# Swapping residues in a nanobody against an XRE-family regulator

The target is a Micrococcaceae transcriptional regulator with an XRE-family helix-turn-helix domain: MRLKSAETMRALMRQENLSIGALATDAKCSKGFISHLLAGRRTSCTAGLAARICQVLGVPLTVLFEMARPVDPDALTRLRKLNRLPHREPR

The starting nanobody is: QVQLVESGGGLVQAGGSLRLSCAASGFTSSNAVFHWYRQAPGKEREWVAAIHLSRSGTHYADSVKGRFTISRDNAKNTVYLQMNSLKPEDTAVYYCNVSFLDESGLLEQYWGQGTQVTVSA

The predicted pose of the binder on its target:
């Protein structure tokens, strides 16, 4: 997953009054990773981390992330599952 | 088991108002986010609004900003969508959705059955 806009992510963090440290704790990743995303030093992350960040910020995945250029067919398959809205209850 | 029950749909004339309710049961996660989605016939399901269970933040699709308001009553475990200045293009089945992270950090989602909203010209 590629972050669409660090500015949008910062704006959502300000709205939720979330520090880099608080977001990292709740999304189960390092503060350094969040800091690098916000600074533009890193523009991509796993689909799982993207989902966790969006869940903490209270927005759908597509508000912050888009599909990155695939370098791994299994990653593309996972992204399709995460981007589809379920029509049924998850298992 | 997680259950979501929507209500409050109906037929209304353009410019009118409706209030949708989503009564939730069977979950206790503090990281939960409630969403409203809608799906018009022949179209893809569209996100409308979101509210975090434990935070006061609310978020809206551009198409409904200023007209729709999402809110919650934590004592009743119920989420509302106040829809004002309704337009014919708001006609859809409206679905409540709740999402939360399990202990392993995997996203779980649950859907209601939907409630029909019809806005006549």

The site on the target includes helical residues L12, Q15, E16, D26, A51, R52, Q55 to L57 and V63, plus loop residues K28 and G58 to P60. All structures and binding outcomes here are computed predictions, not measurements.

Numbering is sequential along each chain, not by an antibody scheme. Every swap is in the nanobody, and each variant is compared with the parent sequence, meaning the best design so far.

## N31E

N31E leaves predicted affinity about the same. This CDR1 position hydrogen-bonds to target Q55 through its backbone, which either residue can do. Binder R55 picks up a hydrogen bond to the backbone of target V56, to no evident benefit. N31 stays.

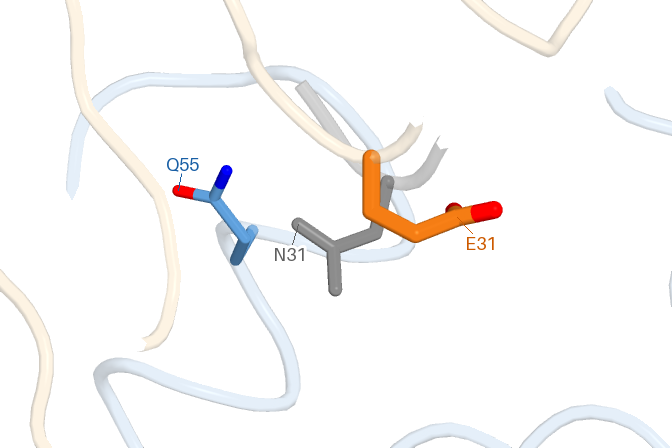
N31E near target Q55, with the old side chain gray, the new one orange and target residues blue. In every panel, a dashed line is a polar contact in that particular model; the text follows the consensus of the predictions, so the two can differ.

## G57S

G57S is a predicted gain. The CDR2 glycine only grazes target E16, whereas serine hydrogen-bonds to it. A small hydroxyl donor suits a carboxylate and needs little room, which probably explains the result. S57 joins the parent sequence.

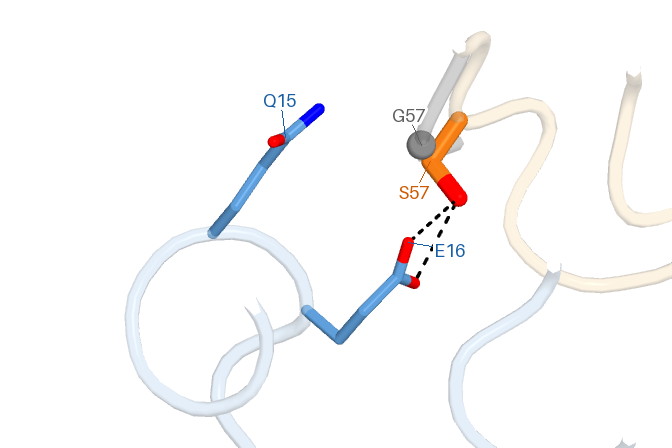
G57S with target Q15 and E16.

## A50E

With A50E, computed binding drops sharply. The CDR2 alanine sits just against target G58, and the variant yields no reliable complex. Glutamate may be too large, or too costly to strip of water, beside this uncharged loop. A50 stays.

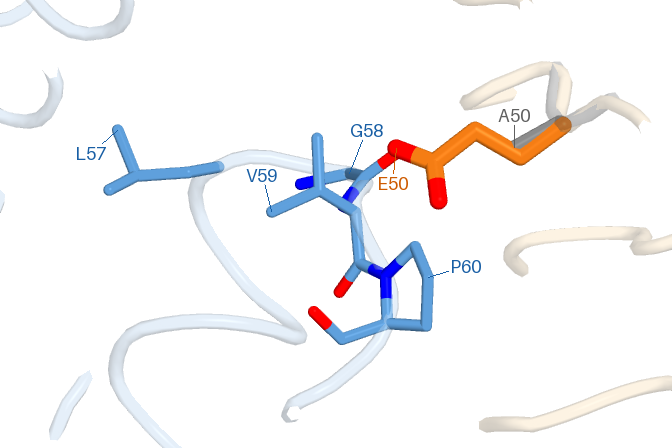
A50E laid onto the parent's pose, with target L57 to P60.

## H52F

H52F comes out ahead in the prediction. In the current parent, this CDR2 histidine only brushes target Q55, V56 and G58. Phenylalanine settles against E16, L57 and G58. Its nonpolar ring likely fits well because glycine, lacking a side chain, leaves the backbone open for close packing. F52 is kept.

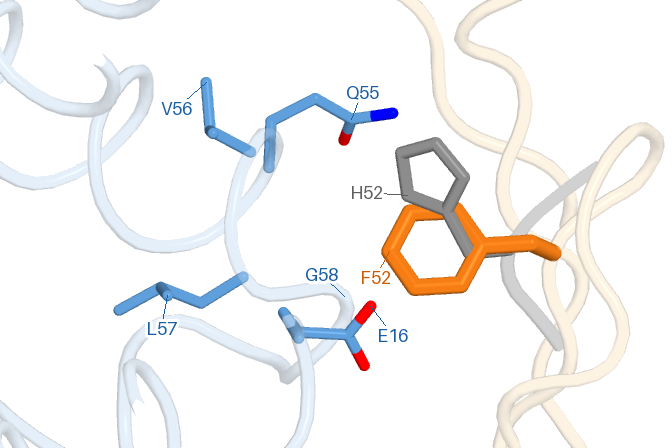
H52F with target E16 and Q55 to G58.

## N31G/F52W/S104G

N31G/F52W/S104G is a large predicted loss. G31 keeps the backbone bond to target Q55. W52 covers target Q55 through G58 but gives up E16, while G104 in CDR3 loses serine's faint touch on target K28. The larger ring may fit less well, but the three effects can't be separated. None is kept.

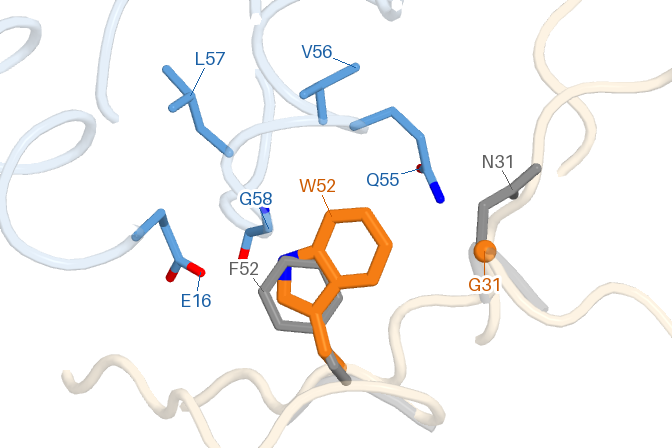
F52W and N31G with target E16 and Q55 to G58.

## A32S/A50L/H59S

Predicted affinity is far lower for A32S/A50L/H59S, and no convincing complex forms. In the parent, A32 and A50 lightly touch target Q55 and G58, respectively. H59 in CDR2 does much more, resting on target Q15, G58 and V59 and hydrogen-bonding to E16 and the L57 backbone.

Serine is probably too short to replace that network, though crowding from L50 or the change at 32 could also contribute. The parent sequence stands.

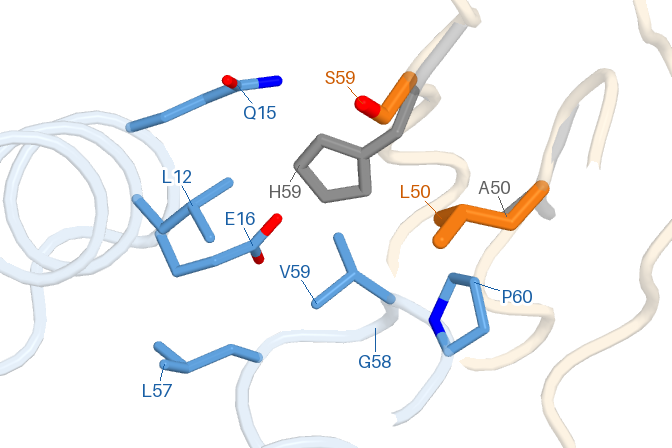
H59S and A50L laid onto the parent's pose, with target L12, Q15, E16 and L57 to P60.

## L106S

L106S makes no real difference to computed binding. Neither residue at this CDR3 position holds a lasting target contact, so losing the hydrophobic side chain appears to cost nothing. The variant is set aside.

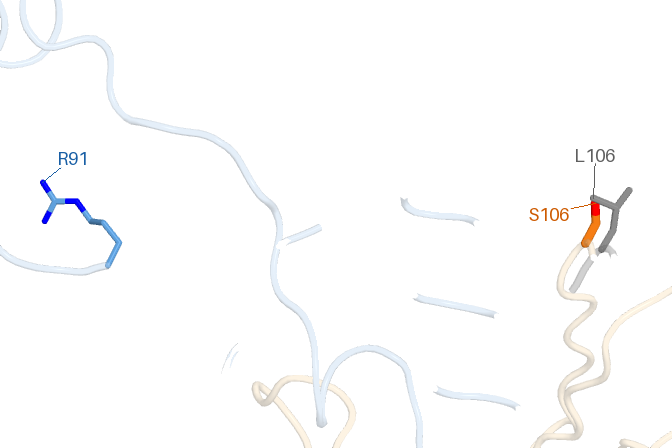
L106S with target R91.

## S104R

S104R finishes level with the parent sequence in the prediction. Both side chains only skim target K28. Arginine might be expected to repel a lysine, but the contact seems too marginal to matter. S104 stays.

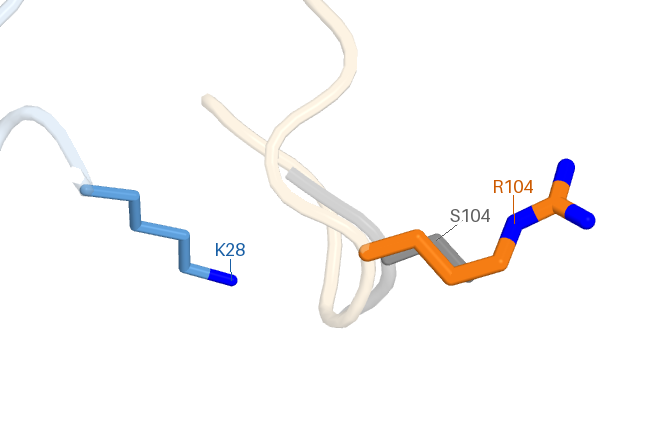
S104R with target K28, the parent laid onto the variant's pose.

## S104D/L107P

Predicted affinity holds steady with S104D/L107P. Aspartate forms no salt bridge with target K28, again only skimming it, so neither charge at 104 has shown a benefit. Nearby in CDR3, proline trades leucine's packing on target Q55 for packing on A51. Neither swap is kept.

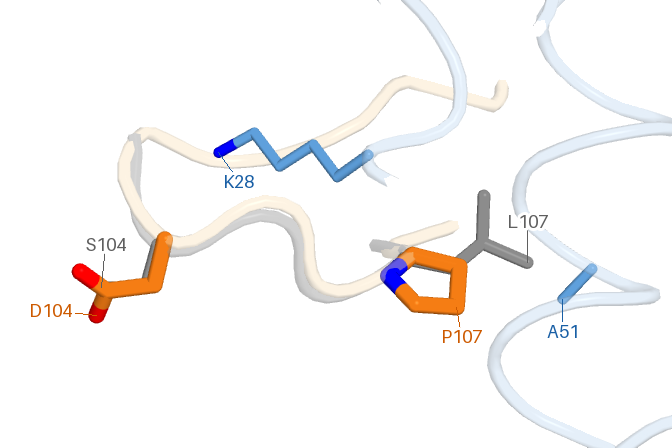
L107P and S104D with target K28 and A51, the parent laid onto the variant's pose.

## S56G

S56G is predicted to weaken binding. This CDR2 position has no persistent target contact before or after, so the contacts don't explain it. Glycine could loosen the loop in this sequence. The parent is unchanged.

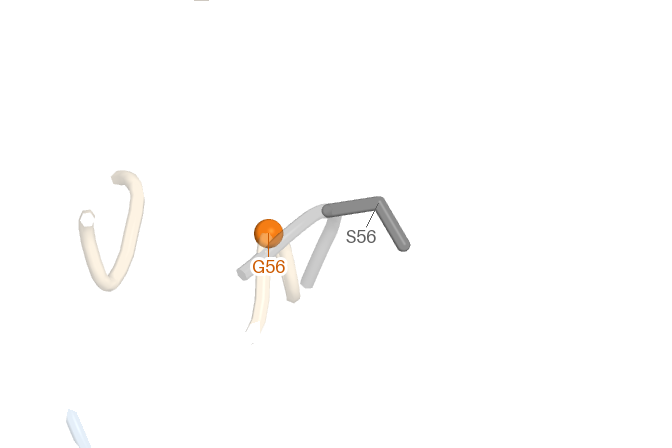
S56G, with no target residue close enough to draw.

## L53R/S56G/L106S

Computed binding goes up with L53R/S56G/L106S, and all three swaps enter the parent sequence. None of these positions steadily touches the target in either design.

Alone, S56G is a predicted loss and L106S is neutral. That points to L53R in CDR2 or to an effect of the combination, perhaps on loop shape, but L53R is not tested alone.

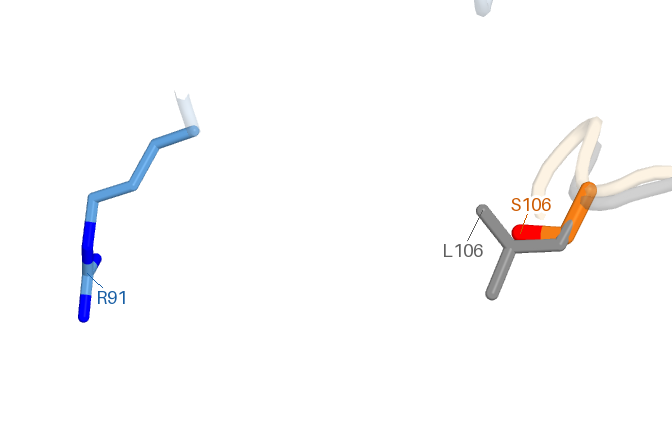
L106S with target R91.

## F100W

F100W neither raises nor lowers predicted affinity appreciably. Both rings sit at the edge of target Q55, so the added bulk in CDR3 finds no new surface to cover. F100 stays.

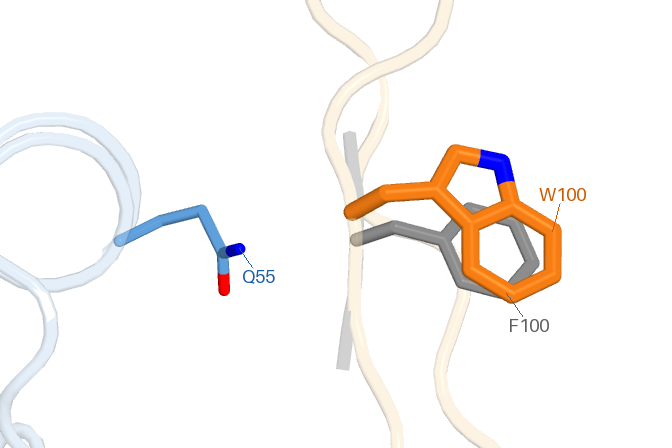
F100W with target Q55.

## V33I/H35L/R55A

V33I/H35L/R55A falls far behind in the prediction, with no dependable binding pose. In the parent, CDR1 residues V33 and H35 lie against target G58 and V59, respectively. Binder R55 now forms a salt bridge with target E16 and a hydrogen bond to the V56 backbone.

Alanine can make neither of those bonds, and the CDR1 swaps reshape the surface facing the target loop. Any of them could be responsible, and none is kept.

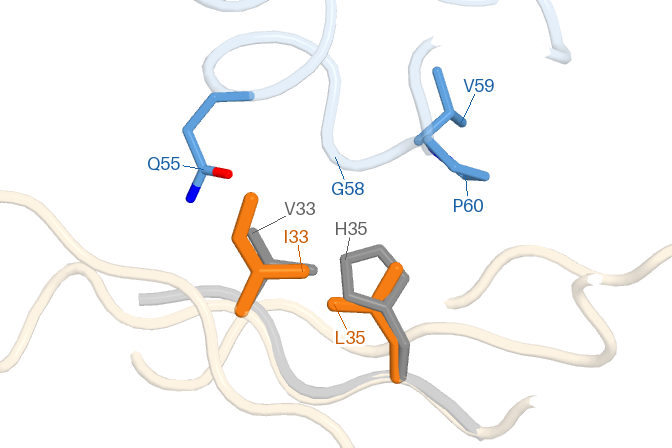
V33I and H35L laid onto the parent's pose, with target Q55 and G58 to P60.

## F34L

F34L is predicted to strengthen binding. Neither residue has a stable target contact, and neighboring H35 actually stops packing against target V59, so the contacts offer no explanation. This CDR1 position usually points into the nanobody core, and leucine may subtly reposition its neighbors. L34 is kept.

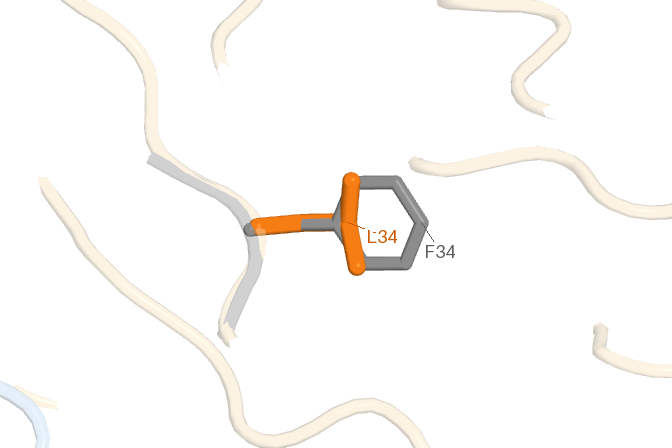
F34L, with no target residue close enough to draw.

## L101K

L101K brings a steep predicted loss. The CDR3 leucine packs against target R52 and Q55, whereas lysine leaves both and only grazes D26. The pose shifts: binder H35 regains target V59, and binder R55 loses its bond to the V56 backbone. A positive charge is probably unwelcome near target R52 and K28. L101 stays.

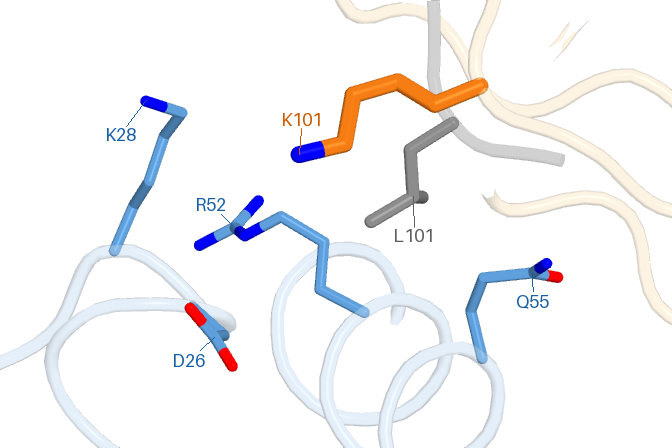
L101K with target D26, K28, R52 and Q55.

## S29D

Computed binding is essentially unchanged by S29D. This CDR1 position has no regular contact with the target, and the added charge finds no partner there. S29 stays.

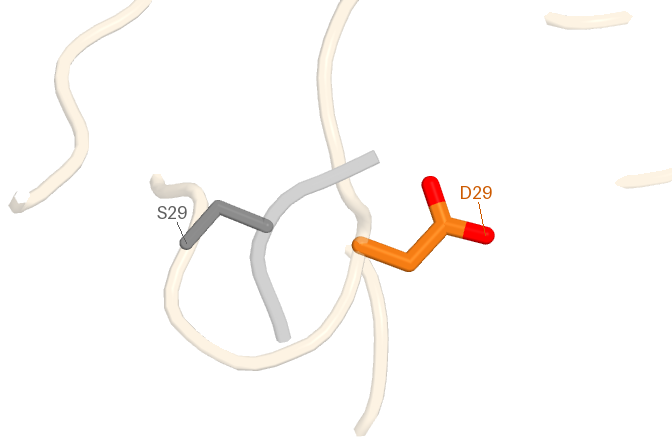
S29D with the parent laid onto the variant's pose and no target residue close enough to draw.

## N31G/G105M

Predicted affinity is higher with N31G/G105M, and both swaps are kept. G31 preserves the backbone bond to target Q55. In CDR3, methionine packs against target K28 and R52, which glycine hardly reaches.

Lysine and arginine have long hydrocarbon stems that a flexible, nonpolar side chain can lie along. M105 is therefore the likelier contributor, although neither swap is tested alone.

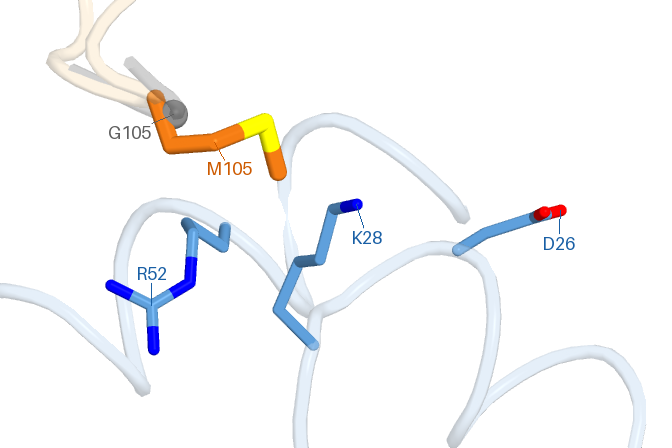
G105M with target D26, K28 and R52.

## L101Y

L101Y comes out far behind in the prediction. Tyrosine keeps the packing on target R52 and Q55 and even adds a hydrogen bond to the R52 backbone. However, binder M105 loses R52, and binder L107 loses target A51 and Q55. The ring seems to displace its CDR3 neighbors, costing more than the new bond repays. L101 stays.

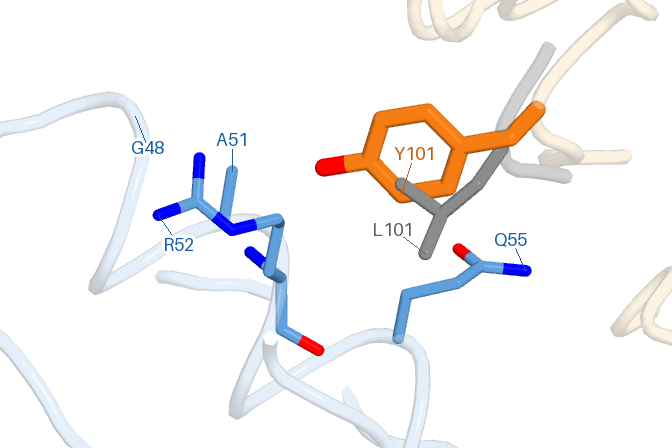
L101Y with target G48, A51, R52 and Q55.

## H35I

With H35I, computed binding goes down heavily and no credible complex emerges. By now the histidine only lightly touches target G58, V59 and P60, so direct contacts hardly account for this. Its flat, polar ring may support the binding surface in a way that branched isoleucine cannot. H35 stays.

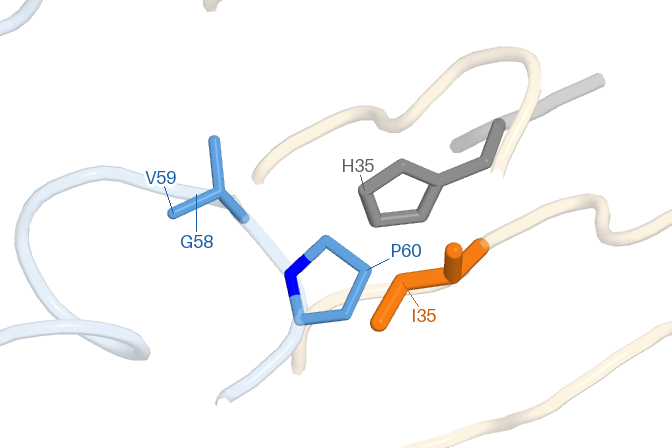
H35I laid onto the parent's pose, with target G58 to P60.

## The resulting design

The best design overall carries N31G/F34L/H52F/L53R/S56G/G57S/G105M/L106S. Its predicted affinity is far higher than the starting nanobody's, and its interface is modelled with confidence.

Its sequence is: QVQLVESGGGLVQAGGSLRLSCAASGFTSSGAVLHWYRQAPGKEREWVAAIFRSRGSTHYADSVKGRFTISRDNAKNTVYLQMNSLKPEDTAVYYCNVSFLDESMSLEQYWGQGTQVTVSA

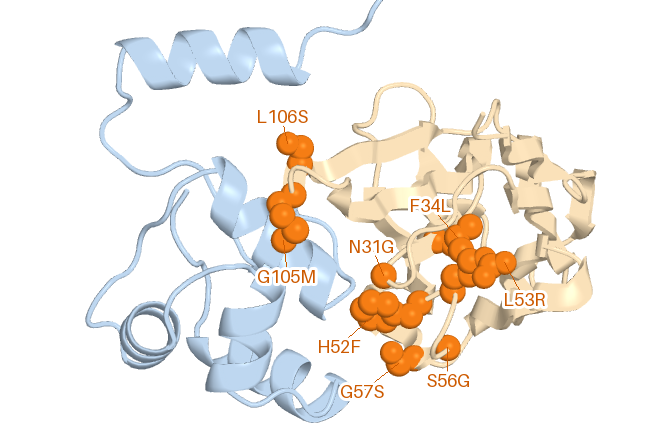
The final complex, with the target pale blue, the binder pale orange and side chains that differ from the start as orange spheres.

## What this target wants from a binder

Around target Q15 and E16, the predictions favor hydrogen-bond donors and a positive charge. Binder R55 forms a salt bridge with E16, S57 hydrogen-bonds to it, and the T58 backbone bonds to Q15. H59 bonds to both target residues and to the L57 backbone.

From target L57 to V63, they favor close, mostly nonpolar packing. Binder F52 and V33 cover G58, and framework W47 rests on P60 and V63. Alanine at 50 and histidine at 35 are worth keeping despite their light contacts, since every variant replacing either is a large predicted loss.

Target Q55 takes hydrogen bonds from binder S99 and the backbone at 31. Beside it, the predictions favor aliphatic side chains: binder L101 on R52 and Q55, M105 on K28 and R52, and L107 on A51 and Q55. Away from the contacts, leucine at 34 is preferred to phenylalanine.

The predictions argue against lysine or tyrosine at 101, glutamate at 50 and isoleucine at 35. Changes to F52, R55 or H59 also deserve caution, though their predicted losses come only from combined swaps. Extra charge at 29, 31 or 104 and extra bulk at 100 offer no predicted benefit.